# Side-chain swaps in an antibody Fv designed against myroilysin

Target, myroilysin from Fusarium: MKITSFLASVFAAHYASAEMVYLVNSVKGNEISSGMAWYADAGSAANLARPQDYTDVTHGSNVHWEGNPVKGTFGSGVTFTSNIFSDAASKDLNKWVGSGSNGYKEFTCWKAFSNRGKPFLLYRVDGWEVYSIYYCGSKD

Starting Fv, with heavy (HC) and light (LC) chains each numbered sequentially: VH: EVQLVQSGAEVKKPGASVKVSCKASGYTFTNYAMTWVRQAPGQGLEWIGGINPFLGYAIYRRKFQGRVTMTADTSTSTVYMELSSLRSEDTAVYYCARKEGSKLGYWGQGTLVTVSS VL: DVQVTQSPSSLSASVGDRVTITCRSSQSIKNPGGKPKFSWYLHKPGKAPQLLIYEASTRASGVPDRFSGSGSGTDFTLTISSLQPEDFATYYCMQDGPKELTFGQGTKVEIK

Co-folded model of the target and the binder:
């Protein structure tokens, strides 16, 4: 049984109308990056859908998400700040791992994959594979 | 400080395999790709391949495809390169190097692998 | 496949000389910031290679300002403005390509 898929579906239902910001690590051949992917709601991320907005945080390495604020400014001009707990890497799928803000809304952030598994592929673009590490949903 | 510490020198016979380790410290291991470069006596630097420790995804130079395997152990922050079906022309110093974008800013001390009959 | 040609293969020079080493890549390859994916390394026997220049012209941390890099497109140059005793080494350029990293053949800088 795909217990993580079921839990993700239940969690997604609670956040059906919420804006989503995925904190992602991506790879293309020998190249890696970290960034933020914005979706208008959780359903918009389904089926490998591309985000409505995206910003790089790092290129050539992955950012250290945990224990420090991390900022990304989208093409819209909106800046998202994540605050992921220093111990978040050890947490399991769908555990609470921190908070975020875009200056307009507050977000709750969760672990996007099992700590003994691999990250889930969120989408592909231009030869990049983009993997979710944490996901943040607006509280409204 | 970033450090990459490699395993010691190896002497092998043709047809054998060698597995070289590279232990990383001073940074978040899974946030950077690791690459392997060798230098045979009297030759230049030659890229062998690289691995993304976060995904375990590796890419290899075409001439090594099928004889090289790179793996990463996140619990020990260690990358391994295994080269099989060794030949005398595989005698070289093997280096690991941390990749950040297009730069190789941190290198291991090198591991001499000698292949002789 | 990306090919890189480095010249000269060796040179003899004295302390204080200006030294110029060139590389030509078969392809122009840039990162998202528009900078060349091209770098220079110094290598001495018994030591690990040392990064000197990345993105064609940016000096790595701790590298003396006598080292400079230039070039765009497919032609790249490393210049040592005033050679010092510690600069006698072999120098390599490297192109970071879409599927592989490619080093130049190397330039050995020797004492005249």

All structures and binding effects here were predicted by computation, not measured by experiment.

## 1. HC Asn31Asp

The swap HC Asn31Asp, in CDR-H1, was predicted to be very harmful, so the starting Fv remained the working design. The asparagine had rested against target Asn62 and hydrogen-bonded to that residue's backbone through both its side chain and its main chain. Aspartate has nearly the same shape, but it is charged and lacks the amide's hydrogen-bond donor. Either difference could have mattered, though the variant gave no reliable pose in which to check.

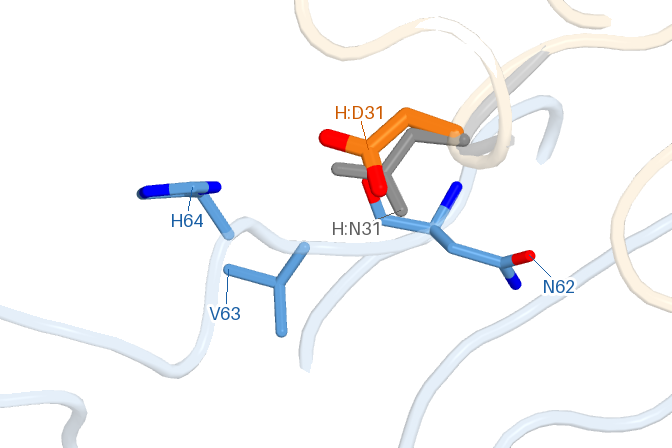
HC Asn31Asp laid onto the earlier design's pose, with the old side chain gray, the new one orange, and target Asn62, Val63 and His64 blue. The close-ups each come from a single predicted structure, whose polar contacts are dashed; the text goes by what most predictions agree on, which may be fewer bonds.

## 2. HC Asn52Ile

With HC Asn52Ile, in CDR-H2, the variant ranked far better and became the working design. Asparagine had touched target Ile32, whereas isoleucine lay against both Val27 and Ile32. These strand residues offer a nonpolar surface, which probably suited a branched hydrocarbon better than an amide. Nearby, HC Tyr57 gained contact with target Val27, and HC Phe54 traded target Pro119 and Ile133 for Asn62.

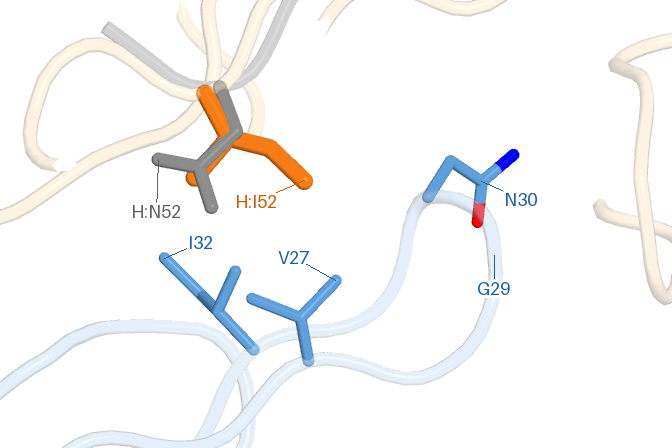
HC Asn52Ile with target Val27, Gly29, Asn30 and Ile32.

## 3. HC Gly101Ser

The CDR-H3 variant HC Gly101Ser was predicted to bind more weakly and was set aside. Glycine and serine made the same main-chain hydrogen bond with target Gly60, so the contacts did not explain the loss. Glycine can adopt backbone angles that strain other residues, and the loop may have relied on that freedom.

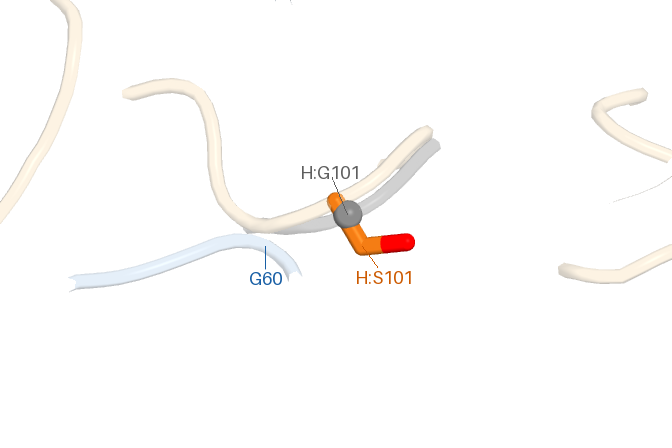
HC Gly101Ser beside target Gly60.

## 4. LC Gly97Tyr

In CDR-L3, LC Gly97Tyr was predicted to be harmless but no improvement, and it was not kept. Glycine had only grazed target Asn30. The tyrosine's backbone formed a hydrogen bond to that residue, and neighbouring LC Pro98 gained a main-chain bond with it. The aromatic ring itself found no steady partner, and the added bonds brought no net benefit.

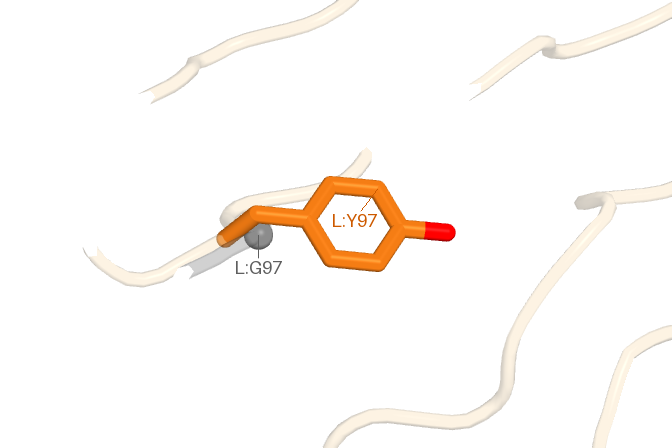
LC Gly97Tyr, with no target residue near enough to be drawn.

## 5. HC Phe54Tyr

Adding a hydroxyl in CDR-H2 through HC Phe54Tyr made the variant rank far worse, so phenylalanine stayed. Its ring had sat against target Asn25, Val27 and Asn62. Tyrosine kept Asn25 but otherwise met Pro119, while HC Leu55 lost target Val27 and HC Ile59 lost target Asn30. A new hydrogen bond from HC Lys99 to the target Asn30 backbone did not compensate. A hydroxyl needs room and a polar partner, and accommodating it may have unsettled the loop's packing.

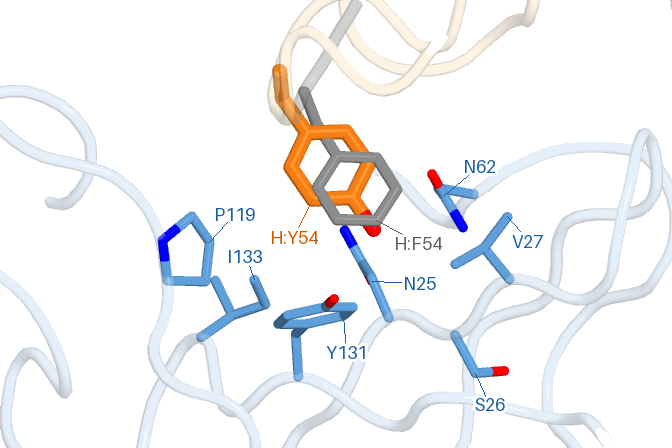
HC Phe54Tyr among target Asn25, Val27, Asn62, Pro119 and their neighbours.

## 6. HC Phe54Arg, HC Tyr57Arg and HC Gly101Glu

Combining HC Phe54Arg and HC Tyr57Arg in CDR-H2 with HC Gly101Glu in CDR-H3 was predicted to be very harmful, and none was retained. Both aromatic residues had covered target Val27, the phenylalanine also reaching Asn25 and Asn62, while the glycine had bonded with target Gly60. The variant could not be placed on the target with confidence. Putting charges against a partly nonpolar surface was a plausible cost, but no single swap could be blamed.

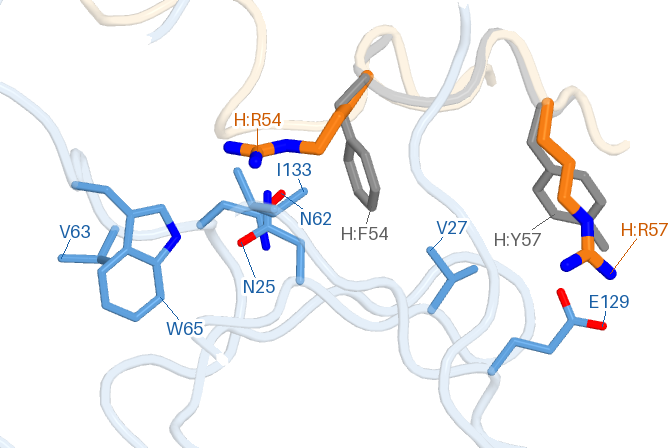
HC Phe54Arg and HC Tyr57Arg laid onto the earlier design's pose, near target Asn25, Val27, Asn62, Trp65 and Glu129.

## 7. LC Gly97Asp

The CDR-L3 variant LC Gly97Asp was predicted to bind more tightly and became the working design. Where glycine had brushed target Asn30, the aspartate's backbone hydrogen-bonded to it. LC Pro98 also bonded to target Asn30 through its backbone and settled against target Lys28, although LC Asp96 lost its hydrogen bond to that asparagine.

Tyrosine at LC 97 had produced similar backbone bonding without a benefit, so those bonds were probably not the whole explanation. The smaller, acidic side chain may have positioned the loop better or complemented the charge of target Lys28, though no salt bridge appeared.

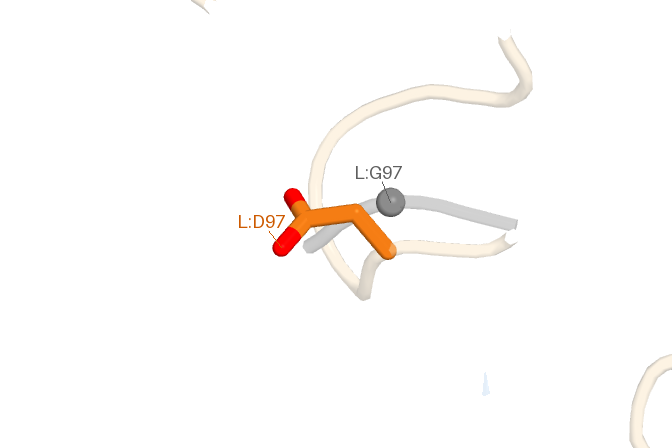
LC Gly97Asp, with no target residue within drawing range.

## 8. HC Ile52Asn

Restoring the original CDR-H2 residue with HC Ile52Asn ranked far worse, and isoleucine was kept. Close packing against target Val27 and Ile32 faded to a glancing touch. HC Phe54 shifted from target Asn62 to Ile133, and HC Lys99 gained a bond to the target Asn30 backbone. This reversal supported the reading of variant 2: the preference for a nonpolar side chain held even with the altered light chain.

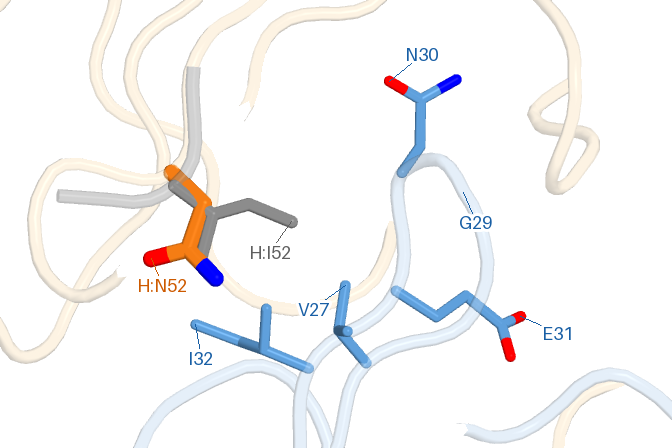
HC Ile52Asn with target Val27, Gly29, Asn30, Glu31 and Ile32.

## 9. HC Gly101His

HC Gly101His, in CDR-H3, gave a variant predicted to bind much more weakly, leaving the working design unchanged. Histidine preserved the main-chain bond with target Gly60, leaned on target His59 and Gly60, and hydrogen-bonded to the His59 backbone. HC Thr28 also reached target His64. These extra contacts did not account for the result. Since serine had also ranked worse, a side chain here may have imposed strain that outweighed anything it touched.

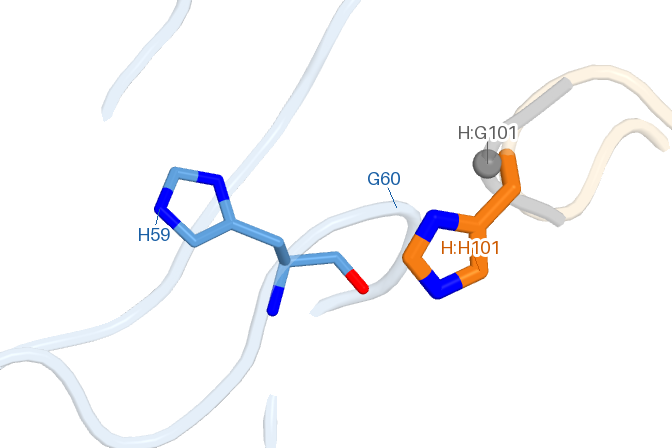
HC Gly101His beside target His59 and Gly60.

## 10. HC Tyr32Phe

The CDR-H1 swap HC Tyr32Phe ranked about the same and was not adopted. Either ring rested on target Ser61, suggesting that the hydroxyl contributed little. The same chemical difference had mattered greatly at HC 54, so whether a swap was conservative depended on its surroundings.

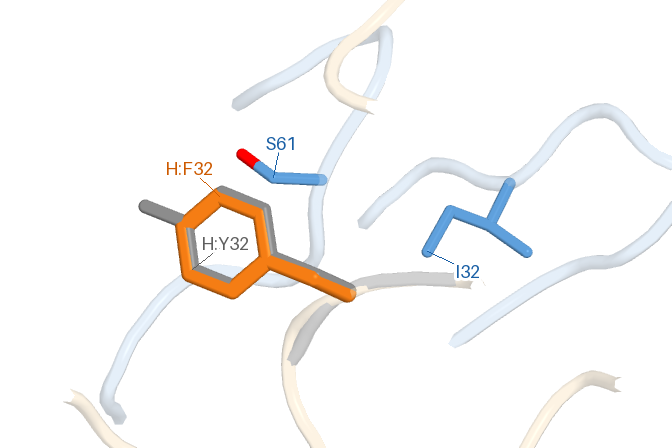
HC Tyr32Phe with target Ile32 and Ser61.

## 11. HC Ala33Val, HC Pro53Leu and LC Asp96Ser

Together, HC Ala33Val in CDR-H1, HC Pro53Leu in CDR-H2 and LC Asp96Ser in CDR-L3 were predicted to be helpful, and all three entered the working design. Alanine had scarcely reached target Asn30 and Ile32, whereas the larger valine packed against Ile32. HC 53 had no lasting target contact before or after, and LC 96 continued to skim target Asn30.

Elsewhere, HC Phe54 gained target Ser26, HC Lys99 bonded to the target Asn30 backbone, and LC Pro98 met target Glu31. Fuller coverage of target Ile32 was a plausible source of the gain, but the other swaps could have reshaped their loops, and none was tested alone.

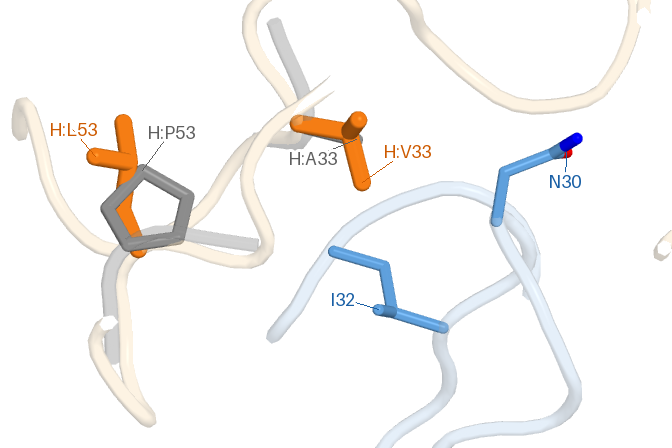
HC Ala33Val and HC Pro53Leu with target Asn30 and Ile32.

## 12. HC Phe54Leu, HC Ile59Arg and LC Asp97Ser

A variant carrying HC Phe54Leu and HC Ile59Arg in CDR-H2, plus LC Asp97Ser in CDR-L3, ranked far worse and was dropped. Phenylalanine had spanned target Asn25, Ser26 and Tyr131, but leucine met only Pro119. Arginine lay against target Asn30 where isoleucine had touched Gly29. Serine lost the aspartate's backbone bond to target Asn30, making only faint contact there and at Glu31.

HC Lys99 also lost a hydrogen bond to target Asn30, while the backbone of LC Lys99 gained one. Both poorer packing and rearranged bonding could have contributed, and their effects could not be separated.

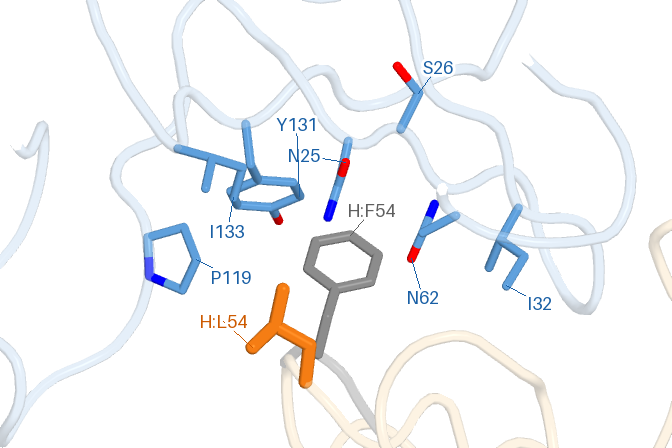
HC Phe54Leu among target Asn25, Ser26, Pro119, Tyr131 and their neighbours.

## 13. HC Ile52Asn, HC Glu100Asp and LC Pro98Tyr

With HC Ile52Asn in CDR-H2, HC Glu100Asp in CDR-H3 and LC Pro98Tyr in CDR-L3, the Fv was predicted to bind far more weakly, so the working design stood. The isoleucine had covered target Val27 and Ile32, and the glutamate had lightly touched target Gly60 and Ser61. The proline had fitted against target Lys28 and Glu31 while its backbone bonded to Asn30. No dependable pose emerged for the variant. Asparagine at HC 52 had been very harmful alone, so the result said little about the other two swaps.

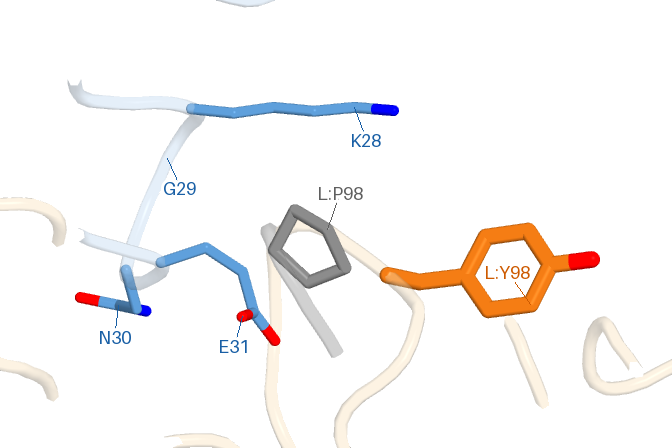
LC Pro98Tyr with target Lys28, Gly29, Asn30 and Glu31.

## 14. HC Ile52Gln

The CDR-H2 swap HC Ile52Gln was predicted to be harmful and was not carried forward. Glutamine held on to target Val27 but lost Ile32, and a bond gained from HC Asn31 to the target Asn62 backbone did not make up the difference. Its extra methylene may have preserved more packing than asparagine could, but both amides ranked below isoleucine.

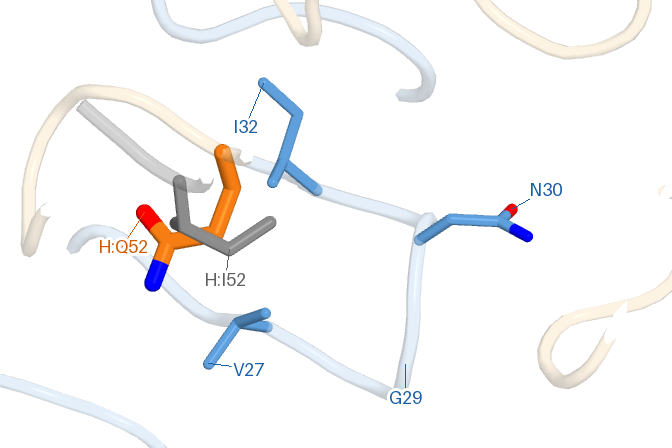
HC Ile52Gln with target Val27, Gly29, Asn30 and Ile32.

## 15. HC Asn31Tyr, LC Pro98His and LC Leu101His

HC Asn31Tyr in CDR-H1, joined by LC Pro98His and LC Leu101His in CDR-L3, ranked far worse, and the swaps were discarded. Tyrosine kept the contacts with target Asn62, extended over Val63 and His64, and hydrogen-bonded to Glu66. LC His101 packed against and bonded to target Asn30, which leucine had hardly reached, and the LC Lys99 backbone bonded there too.

However, LC His98 kept none of the proline's contacts with target Lys28, Asn30 and Glu31, and LC Asp97 lost its backbone bond to target Asn30. Disruption of CDR-L3 may have outweighed the gains, though no variant isolated these swaps.

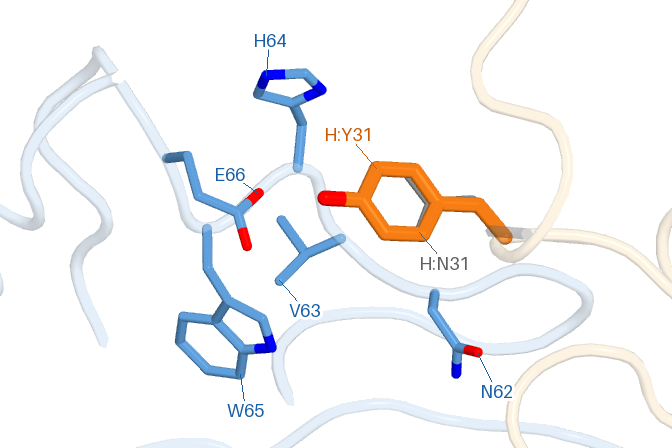
HC Asn31Tyr with target Asn62, Val63, His64, Trp65 and Glu66.

## The resulting design

Variant 11 was the best overall and ranked far better than the start, with a confidently predicted interface. It carried HC Ala33Val, HC Asn52Ile, HC Pro53Leu, LC Asp96Ser and LC Gly97Asp.

Final Fv: VH: EVQLVQSGAEVKKPGASVKVSCKASGYTFTNYVMTWVRQAPGQGLEWIGGIILFLGYAIYRRKFQGRVTMTADTSTSTVYMELSSLRSEDTAVYYCARKEGSKLGYWGQGTLVTVSS VL: DVQVTQSPSSLSASVGDRVTITCRSSQSIKNPGGKPKFSWYLHKPGKAPQLLIYEASTRASGVPDRFSGSGSGTDFTLTISSLQPEDFATYYCMQSDPKELTFGQGTKVEIK

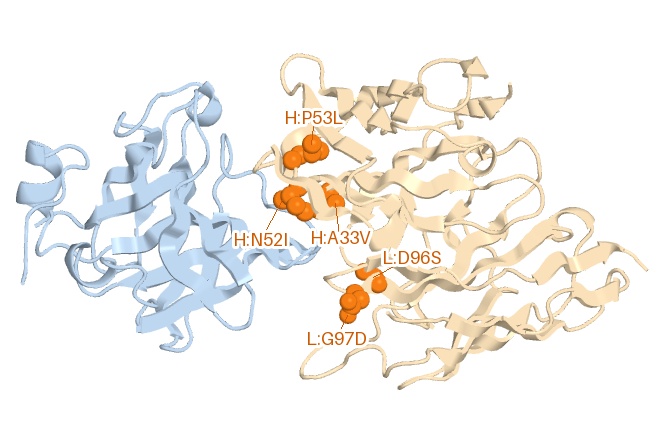
The whole final complex, with the target pale blue, the binder pale orange, and side chains that differ from the start as orange spheres.

## What myroilysin wanted from a binder

The predictions favored nonpolar cover over the target's strands. The clearest preferences were isoleucine at HC 52, against target Val27 and Ile32, and phenylalanine at HC 54, against target Asn25, Ser26 and Tyr131. HC Val33 and HC Leu55 extended this patch, though neither was tested alone.

At the target's loops, the favored designs relied largely on backbone hydrogen bonds: HC Asn31 with target Asn62, HC Gly101 with target Gly60, and LC Asp97 and LC Pro98 with target Asn30. HC Lys99 also bonded to target Asn30, and LC Lys37 formed a salt bridge with target Glu31, but neither lysine was varied. Either tyrosine or phenylalanine served at HC 32.

The predictions disfavored amides at HC 52, a ring hydroxyl at HC 54, aspartate at HC 31 and every replacement tried for HC Gly101. Replacing LC Pro98 also looked risky, on the evidence of combined swaps only. Extra contacts alone were no assurance of tighter predicted binding.